The target was the UPF0102 protein KT71_10337 from Gammaproteobacteria.

Target sequence: MVSGDDFEARSAALLKSYGLRILDTQYRCKAGEIDIIACDEHHLLFVEVRARRHRSHGGAAASVNRAKQCRIARCAAYFLNRHPQWCHLPCRFDVIAWEPGCAGQSFEARWIQAAFIT

Starting minibinder sequence: MREVVGEAESVAEAERLVRESPRELVEVRLGRNRSLYGARFEDASGRPELIESLVDRSSNDRRVRVIPA

Modelled complex:
């Protein structure tokens, strides 16, 4: 995490501004951790928040490696087993990737919907 | 709930309207297909922040910028 910034809080605020309901943050289970769990009327979202200290060449989004994807997926299943009220919604795995802006003054984000499939 | 607080003809005008509103979640419309969303929150140290997102409903790209309080 880049020092002095709260990218998880920023990501939650972003999701709220798009009409999503935040169900939990920093959800932990034996299988892993999910940064943000949110929903709307169409999907249950499991969101990974990433930040980089340096601007990516070409604006490329940070990818989540397969081991991390597997841990997130197992943790999502654990959440659903304990919260069956959400089992009717299709799940989606999103990434919100933060990096310094072109001007270097602030951070910008790219919200990558359906970033990976499990 | 996000509230529409105005309409603007430019991003700069929309930013001014978002920054002038004290509401937690705001929208300023930029014609038919675009909006500027604003969200106010406190970071981990309790410092107020405002983030802005330029929404283009004809595009899947989402651009977000942090505005210091």

All structures and effects on binding described here are computed estimates, presumably sensible but never measured.

## Mutant 1: R65V

R65V yielded a binder predicted to grip the target far less firmly than the starting design. Arg65, on binder strand 4, had only grazed target Phe107, yet with valine the model found no reliable binding arrangement. So marginal a contact did not explain the loss, and the swap was dropped.

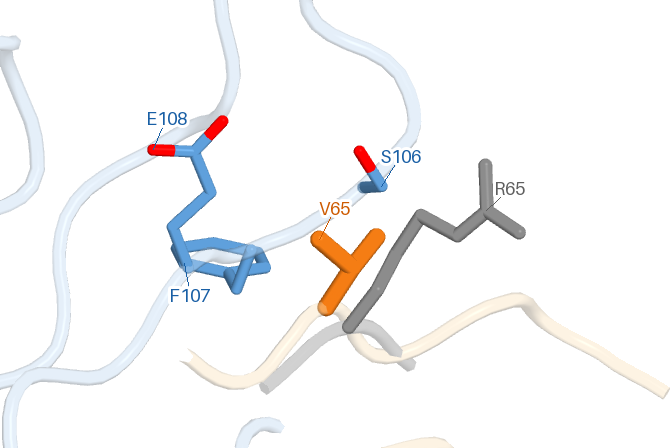
R65V beside target Ser106, Phe107 and Glu108, with the old side chain in gray, the new one in orange and target residues in blue. Throughout, dashed lines are the polar contacts of just the one model drawn; the text follows the consensus of the predictions, so the two can differ.

## Mutant 2: R2L+E49Q+S53E

R2L+E49Q+S53E appeared highly detrimental to predicted binding and was rejected. Binder Arg2, in a loop, had hydrogen-bonded to the backbone of target Ser17. On binder strand 3, Glu49 had formed a salt bridge with target Arg10, and Ser53 a hydrogen bond with target Tyr18. The mutant could not be placed with confidence, and no single swap could be blamed.

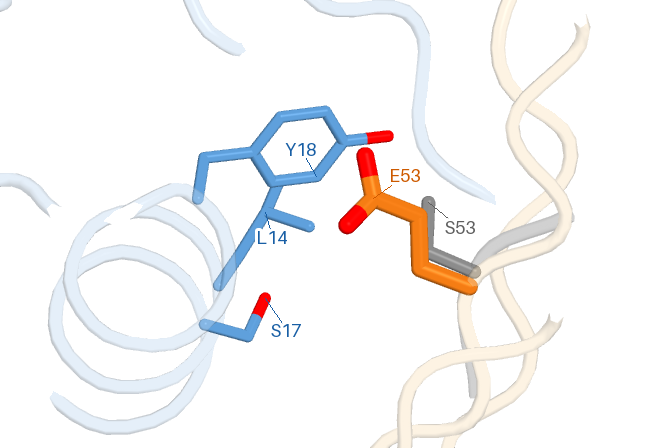
S53E laid onto the earlier design's pose, with target Leu14, Ser17 and Tyr18.

## Mutant 3: E49Y

With E49Y, the binder was expected to bind far less readily, so the starting design stood. Tyrosine removed the negative charge that had paired binder Glu49 with Arg10 on the target helix, and no dependable complex emerged. The lost salt bridge, the bulk of the ring or both may have been responsible.

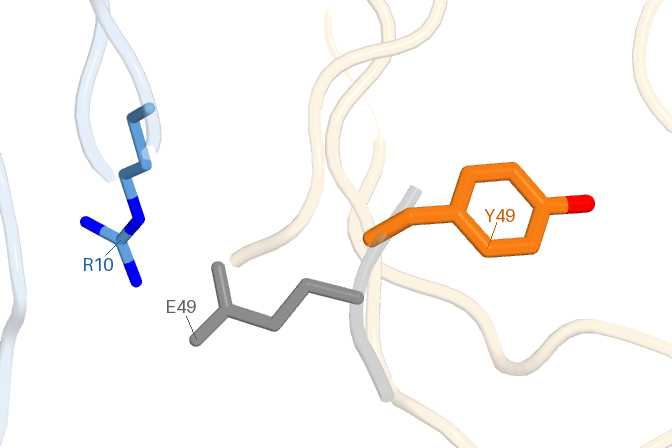
E49Y laid onto the earlier design's pose, beside target Arg10.

## Mutant 4: D61E

D61E gave a firmer predicted grip and became the best design so far. On binder strand 4, glutamate kept the salt bridge that aspartate had made with target Arg110, and also lay against that residue and target Ile112. Its extra methylene probably supplied the reach for both roles. Elsewhere, binder Asn60 gained hydrogen bonds to the backbone of target Gln113, and binder Arg65 met target Gln105.

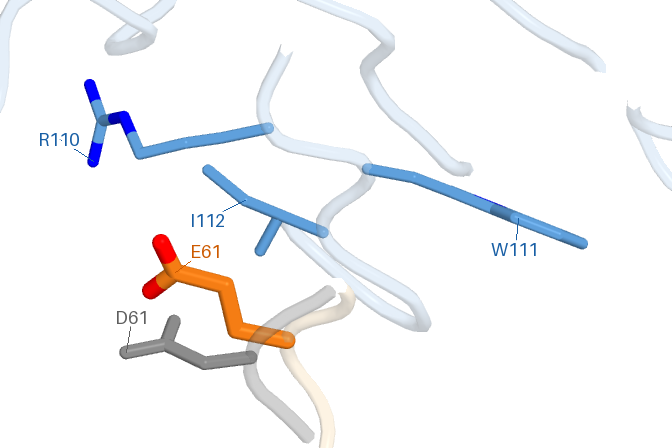
D61E with target Arg110, Trp111 and Ile112, the old binder laid onto the new pose.

## Mutant 5: V64M

V64M appeared severely detrimental to modelled binding and was not kept. Val64, on binder strand 4, had nestled among target Leu14, Trp98 and Ala109 while pairing with the backbone of Ala109. Methionine left the binder's placement uncertain, suggesting that this hydrophobic pocket suited a compact, branched side chain better than a long one.

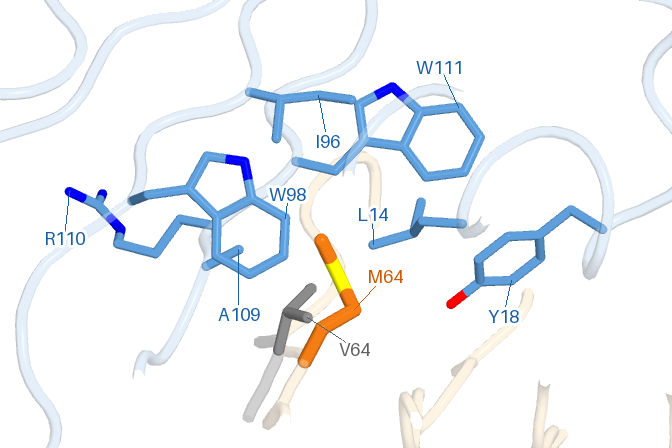
V64M among target Leu14, Tyr18, Trp98, Ala109 and Trp111.

## Mutant 6: N60E

Carrying N60E, the binder was predicted to bind less readily, and Asn60 was retained. Glutamate in this binder loop preserved the main-chain pairing with target Gln113 but lost the additional hydrogen bond to its backbone, plausibly because a carboxylate lacks asparagine's donor group. Among other shifts, binder Val66 lost a backbone hydrogen bond with target Ser106.

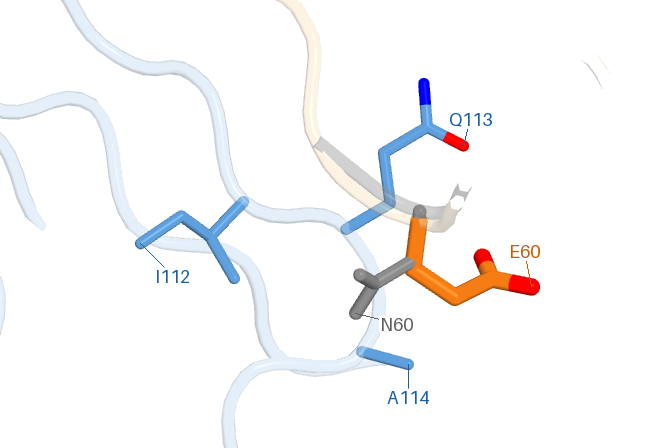
N60E beside target Ile112, Gln113 and Ala114.

## Mutant 7: L25Q

L25Q produced a binder computed to hold the target more firmly, and it was carried forward with D61E. On binder strand 1, leucine had touched target Ser17, whereas glutamine reached target Lys16 as well. A longer, polar side chain may have suited these polar helix residues in this design, although no new hydrogen bond appeared.

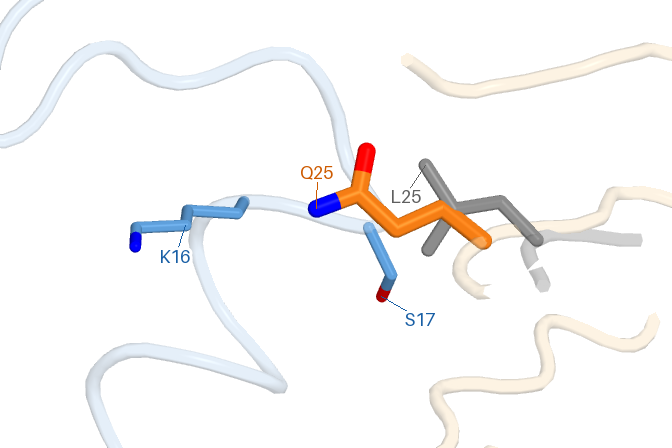
L25Q beside target Lys16 and Ser17.

## Mutant 8: G38S+S53V+R62W

G38S+S53V+R62W appeared beneficial to predicted binding and became the best design so far. On binder strand 4, Trp62 retained arginine's contacts with target Tyr18 and Trp111, including the backbone bond to Trp111, and its broad ring system may have enabled the added contact with target Gln113. Binder Val53 gave up serine's hydrogen bond to target Tyr18 and rested on target Leu14 instead. Binder position 38, on strand 2, only brushed target Ser17 before and after. This mutant could not apportion the gain among the swaps.

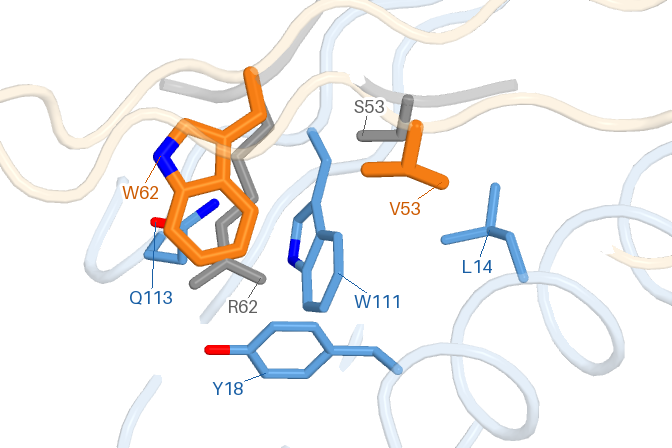
R62W and S53V with target Leu14, Tyr18, Trp111 and Gln113.

## Mutant 9: W62Y

After W62Y, the binder was expected to bind much less readily, so tryptophan stayed. Binder Trp62 had spanned target Tyr18, Trp111 and Gln113, while tyrosine gave no trustworthy bound structure. An aromatic ring alone was apparently insufficient, and the size or shape of the indole probably mattered.

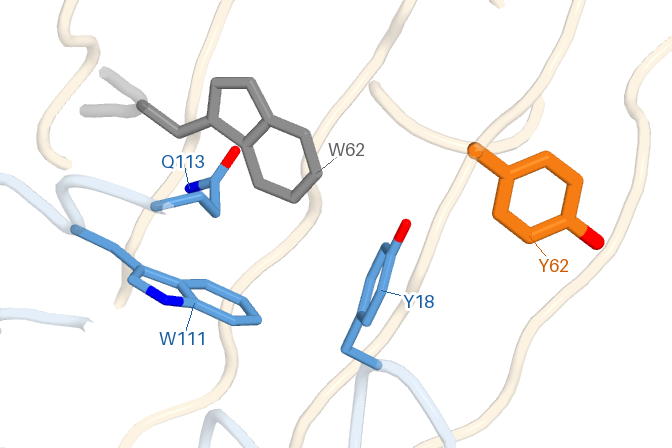
W62Y laid onto the earlier design's pose, with target Tyr18, Trp111 and Gln113.

## Mutant 10: Q25L+V53S

Q25L+V53S yielded a firmer modelled grip and became the best design so far. Both swaps restored starting residues, leaving G38S, D61E and R62W in place. Binder Ser53 regained its hydrogen bond to target Tyr18 in exchange for valine's contact with target Leu14, and binder Ile51 lost touch with target Arg10. Binder Gln25 had by then contacted only target Ser17, as leucine now did. The restored hydrogen bond was thus a plausible source of the gain, though neither swap was tested alone in this background.

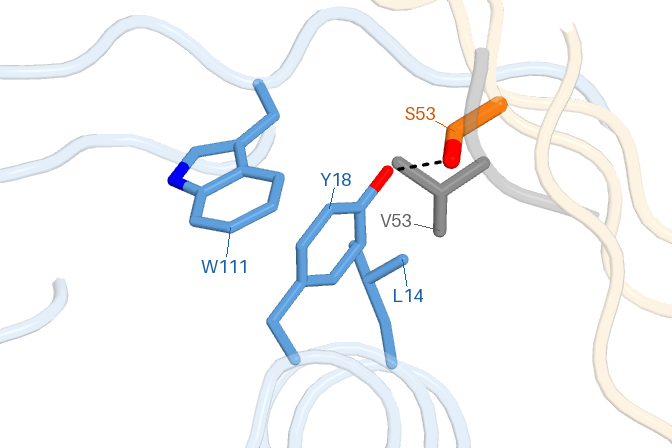
V53S beside target Leu14, Tyr18 and Trp111.

## Mutant 11: R23G+E49Q+W62R

R23G+E49Q+W62R appeared strongly detrimental to computed binding and was discarded. Binder loop position 23 had no lasting target contact with either residue. Neutral Gln49 cost the binder its salt bridge with target Arg10, and binder Arg62 kept target Tyr18 and Trp111 but no longer reached Gln113. Either loss could have contributed, as could added loop flexibility from glycine.

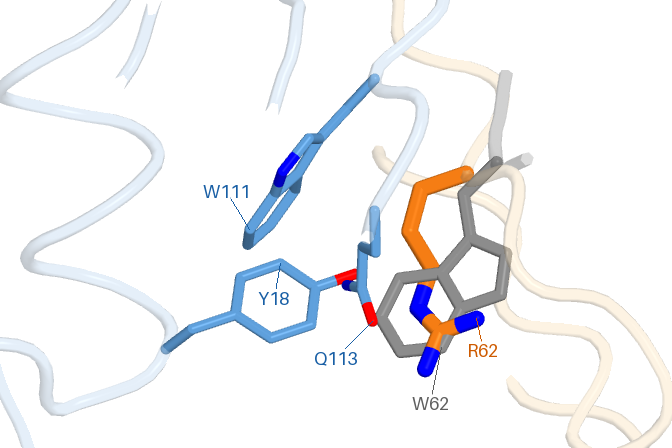
W62R beside target Tyr18, Trp111 and Gln113.

## Mutant 12: Y37L+W62R+P68A

With Y37L+W62R+P68A, the binder was predicted to bind far less readily, and none of the swaps was kept. Leu37, on binder strand 2, still met target Tyr18 and added Ser17. Binder Arg62, however, lost both the contact with target Gln113 and the backbone bond to target Trp111, while binder Ala68 lacked proline's contact with target Gln105. Strand 4 may have loosened at both ends, but the individual effects were not separated.

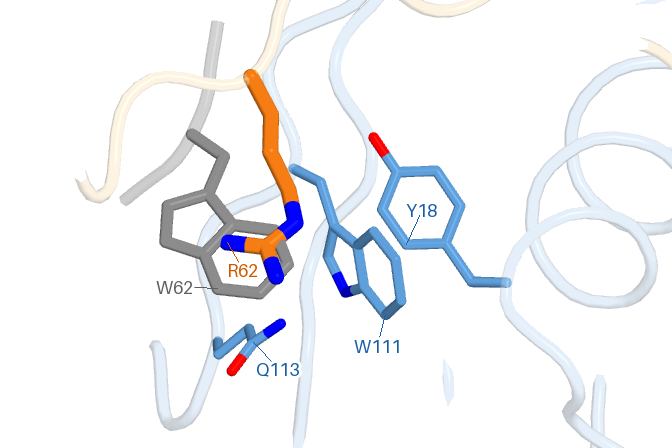
The W62R swap of this mutant, with target Tyr18, Trp111 and Gln113.

## Mutant 13: L25V+Y37R+E61R

L25V+Y37R+E61R gave a much weaker predicted grip than the best design so far and was set aside. Binder Leu25 and Tyr37 had rested against target Ser17 and Tyr18, respectively, and binder Glu61 had paired with target Arg110. The model settled on no convincing complex. Repulsion between the new Arg61 and target Arg110 was one possible cause, confounded by the other swaps.

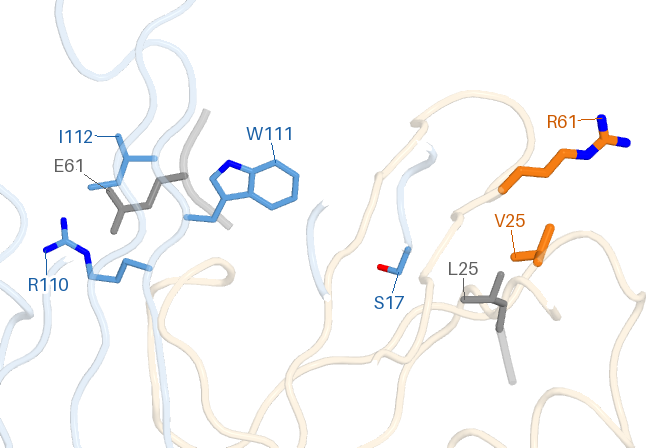
E61R and L25V laid onto the earlier design's pose, with target Ser17, Arg110, Trp111 and Ile112.

## Mutant 14: V18I+I51L+W62R

V18I+I51L+W62R appeared very harmful to modelled binding and was rejected. Binder position 18, in helix 1, made no consistent target contact in either form. On binder strand 3, Leu51 kept isoleucine's contact with target Leu14 and added Ala13. Binder Arg62 held target Trp111 but lost Tyr18 and Gln113, and binder Val64 parted from target Trp98. The recurrence of W62R in poorly ranked mutants implicated it, although it was never made alone.

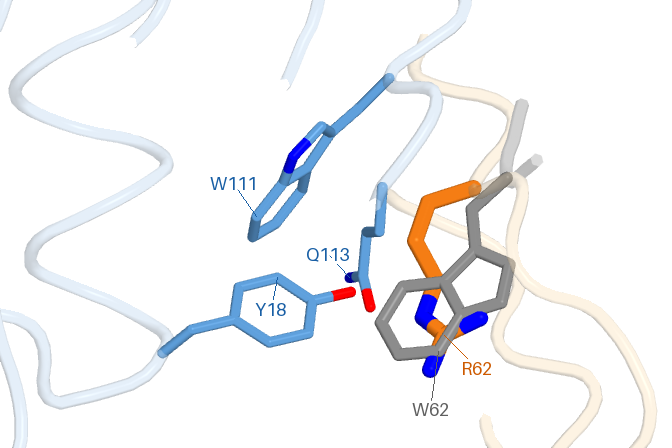
W62R shown against target Tyr18, Trp111 and Gln113.

## Mutant 15: I51V+W62V

Bearing I51V+W62V, the binder was expected to bind far less readily, and the pair was dropped. Binder Val51 still touched target Leu14, as isoleucine had. Binder Val62 maintained its packing and backbone bond with target Trp111 but lost Tyr18 and Gln113, presumably because it was too short to span them.

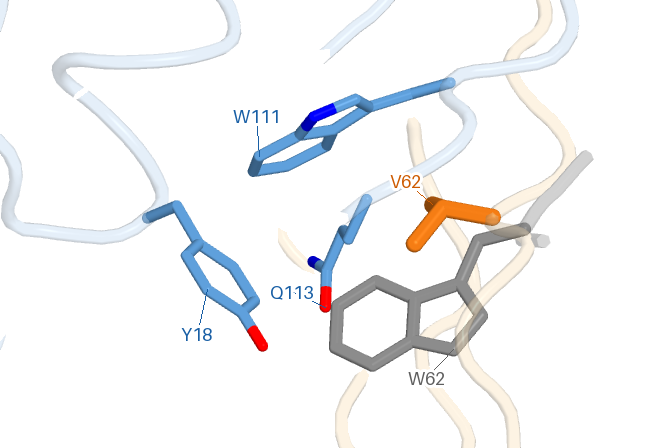
W62V beside target Tyr18, Trp111 and Gln113.

## Mutant 16: E61H

E61H yielded a binder computed to grip far less firmly, so Glu61 remained. Histidine on binder strand 4 still lay against target Ile112 but lost both the salt bridge and the packing with target Arg110. Together with D61E, this suggested that the position needed a negative charge as well as sufficient reach.

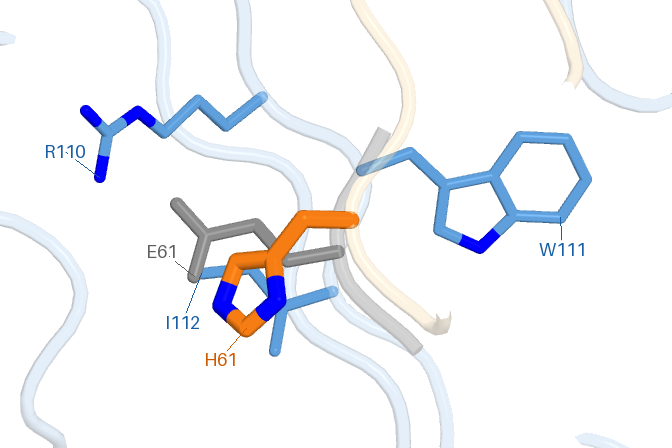
E61H beside target Arg110, Trp111 and Ile112.

## Mutant 17: I51V

I51V appeared essentially inconsequential for predicted binding, and the best design so far kept Ile51. The shorter side chain only skimmed target Leu14, and other contacts shifted in both directions: binder Val66 gained a backbone bond with target Ser106, for example, while binder Phe41 left target Arg10. This tolerance pointed to W62V as the main cause of the large loss with I51V+W62V.

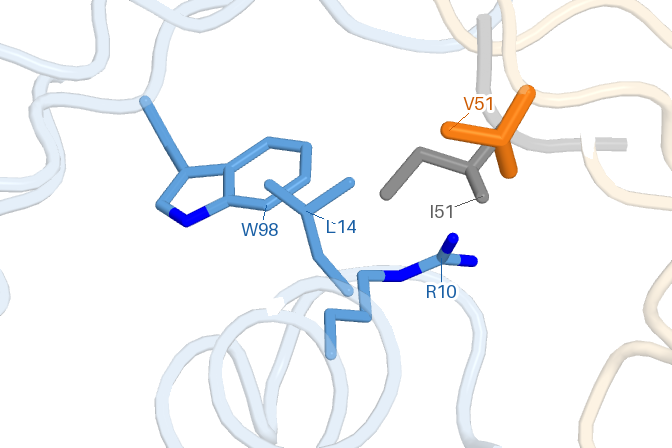
I51V beside target Arg10, Leu14 and Trp98.

## Mutant 18: V64A

With V64A, the binder was predicted to bind much less readily, and valine was retained. Binder Ala64 preserved the backbone bond with target Ala109 and the contact with target Leu14, but no longer packed against Trp98 or Ala109. Binder Ser53 also lost its hydrogen bond to target Tyr18. Alanine probably underfilled the pocket, and new contacts elsewhere did not compensate.

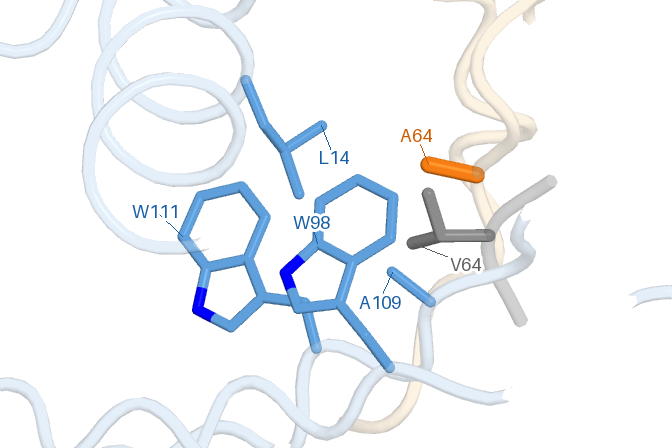
V64A among target Leu14, Trp98, Ala109 and Trp111.

## Mutant 19: W62L+V64W

W62L+V64W produced a far weaker modelled grip and was not adopted. The swaps removed the binder's indole from target Tyr18, Trp111 and Gln113 and introduced one where valine had fitted among target Leu14, Trp98 and Ala109. No well-defined complex resulted. Reduced coverage at the first site and crowding at the second were both plausible, but could not be distinguished.

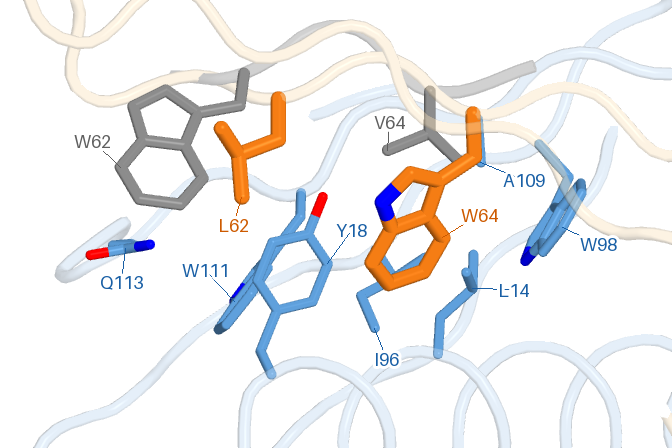
V64W and W62L with target Leu14, Tyr18, Trp98, Ala109, Trp111 and Gln113.

## Final design and target preferences

The best design overall was mutant 10, which differed from the start by G38S+D61E+R62W. It was predicted to bind far better than the starting design, with a confidently modelled interface.

Final sequence: MREVVGEAESVAEAERLVRESPRELVEVRLGRNRSLYSARFEDASGRPELIESLVDRSSNEWRVRVIPA

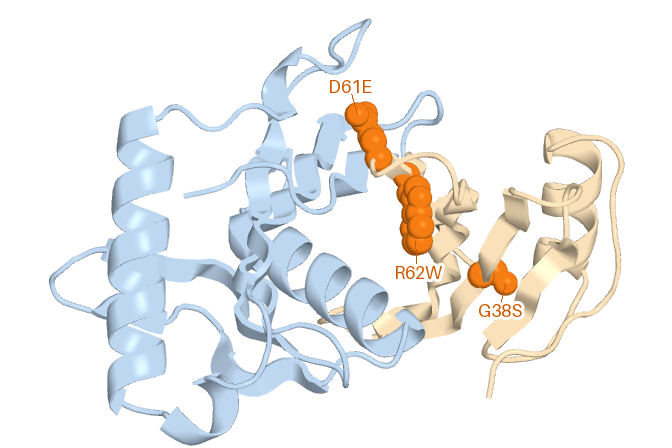
The final complex, with the target in pale blue, the binder in pale orange and the side chains that differ from the start as orange spheres.

The predictions favored a binder whose strand 4 and preceding loop paired with the target backbone at Phe107, Ala109, Trp111 and Gln113. Along this binder segment, they preferred asparagine at 60 as a hydrogen-bond donor, glutamate at 61 to reach target Arg110 and Ile112, and tryptophan at 62 to span target Tyr18, Trp111 and Gln113. A compact valine at binder position 64 suited the pocket formed by target Leu14, Trp98 and Ala109. Binder Arg65 was also worth keeping, and in the final design it formed a salt bridge with target Glu108.

Against the target helix, the favored binder offered acidic Glu49 to target Arg10 and the small hydroxyl-bearing Ser53 to target Tyr18. Binder position 51 tolerated isoleucine or valine, and position 25 accommodated leucine or glutamine. The predictions argued against removing the binder's charges at 49, 61 or 65, placing glutamate at 60, replacing Trp62 even with tyrosine, or making the side chain at 64 either larger or smaller than valine.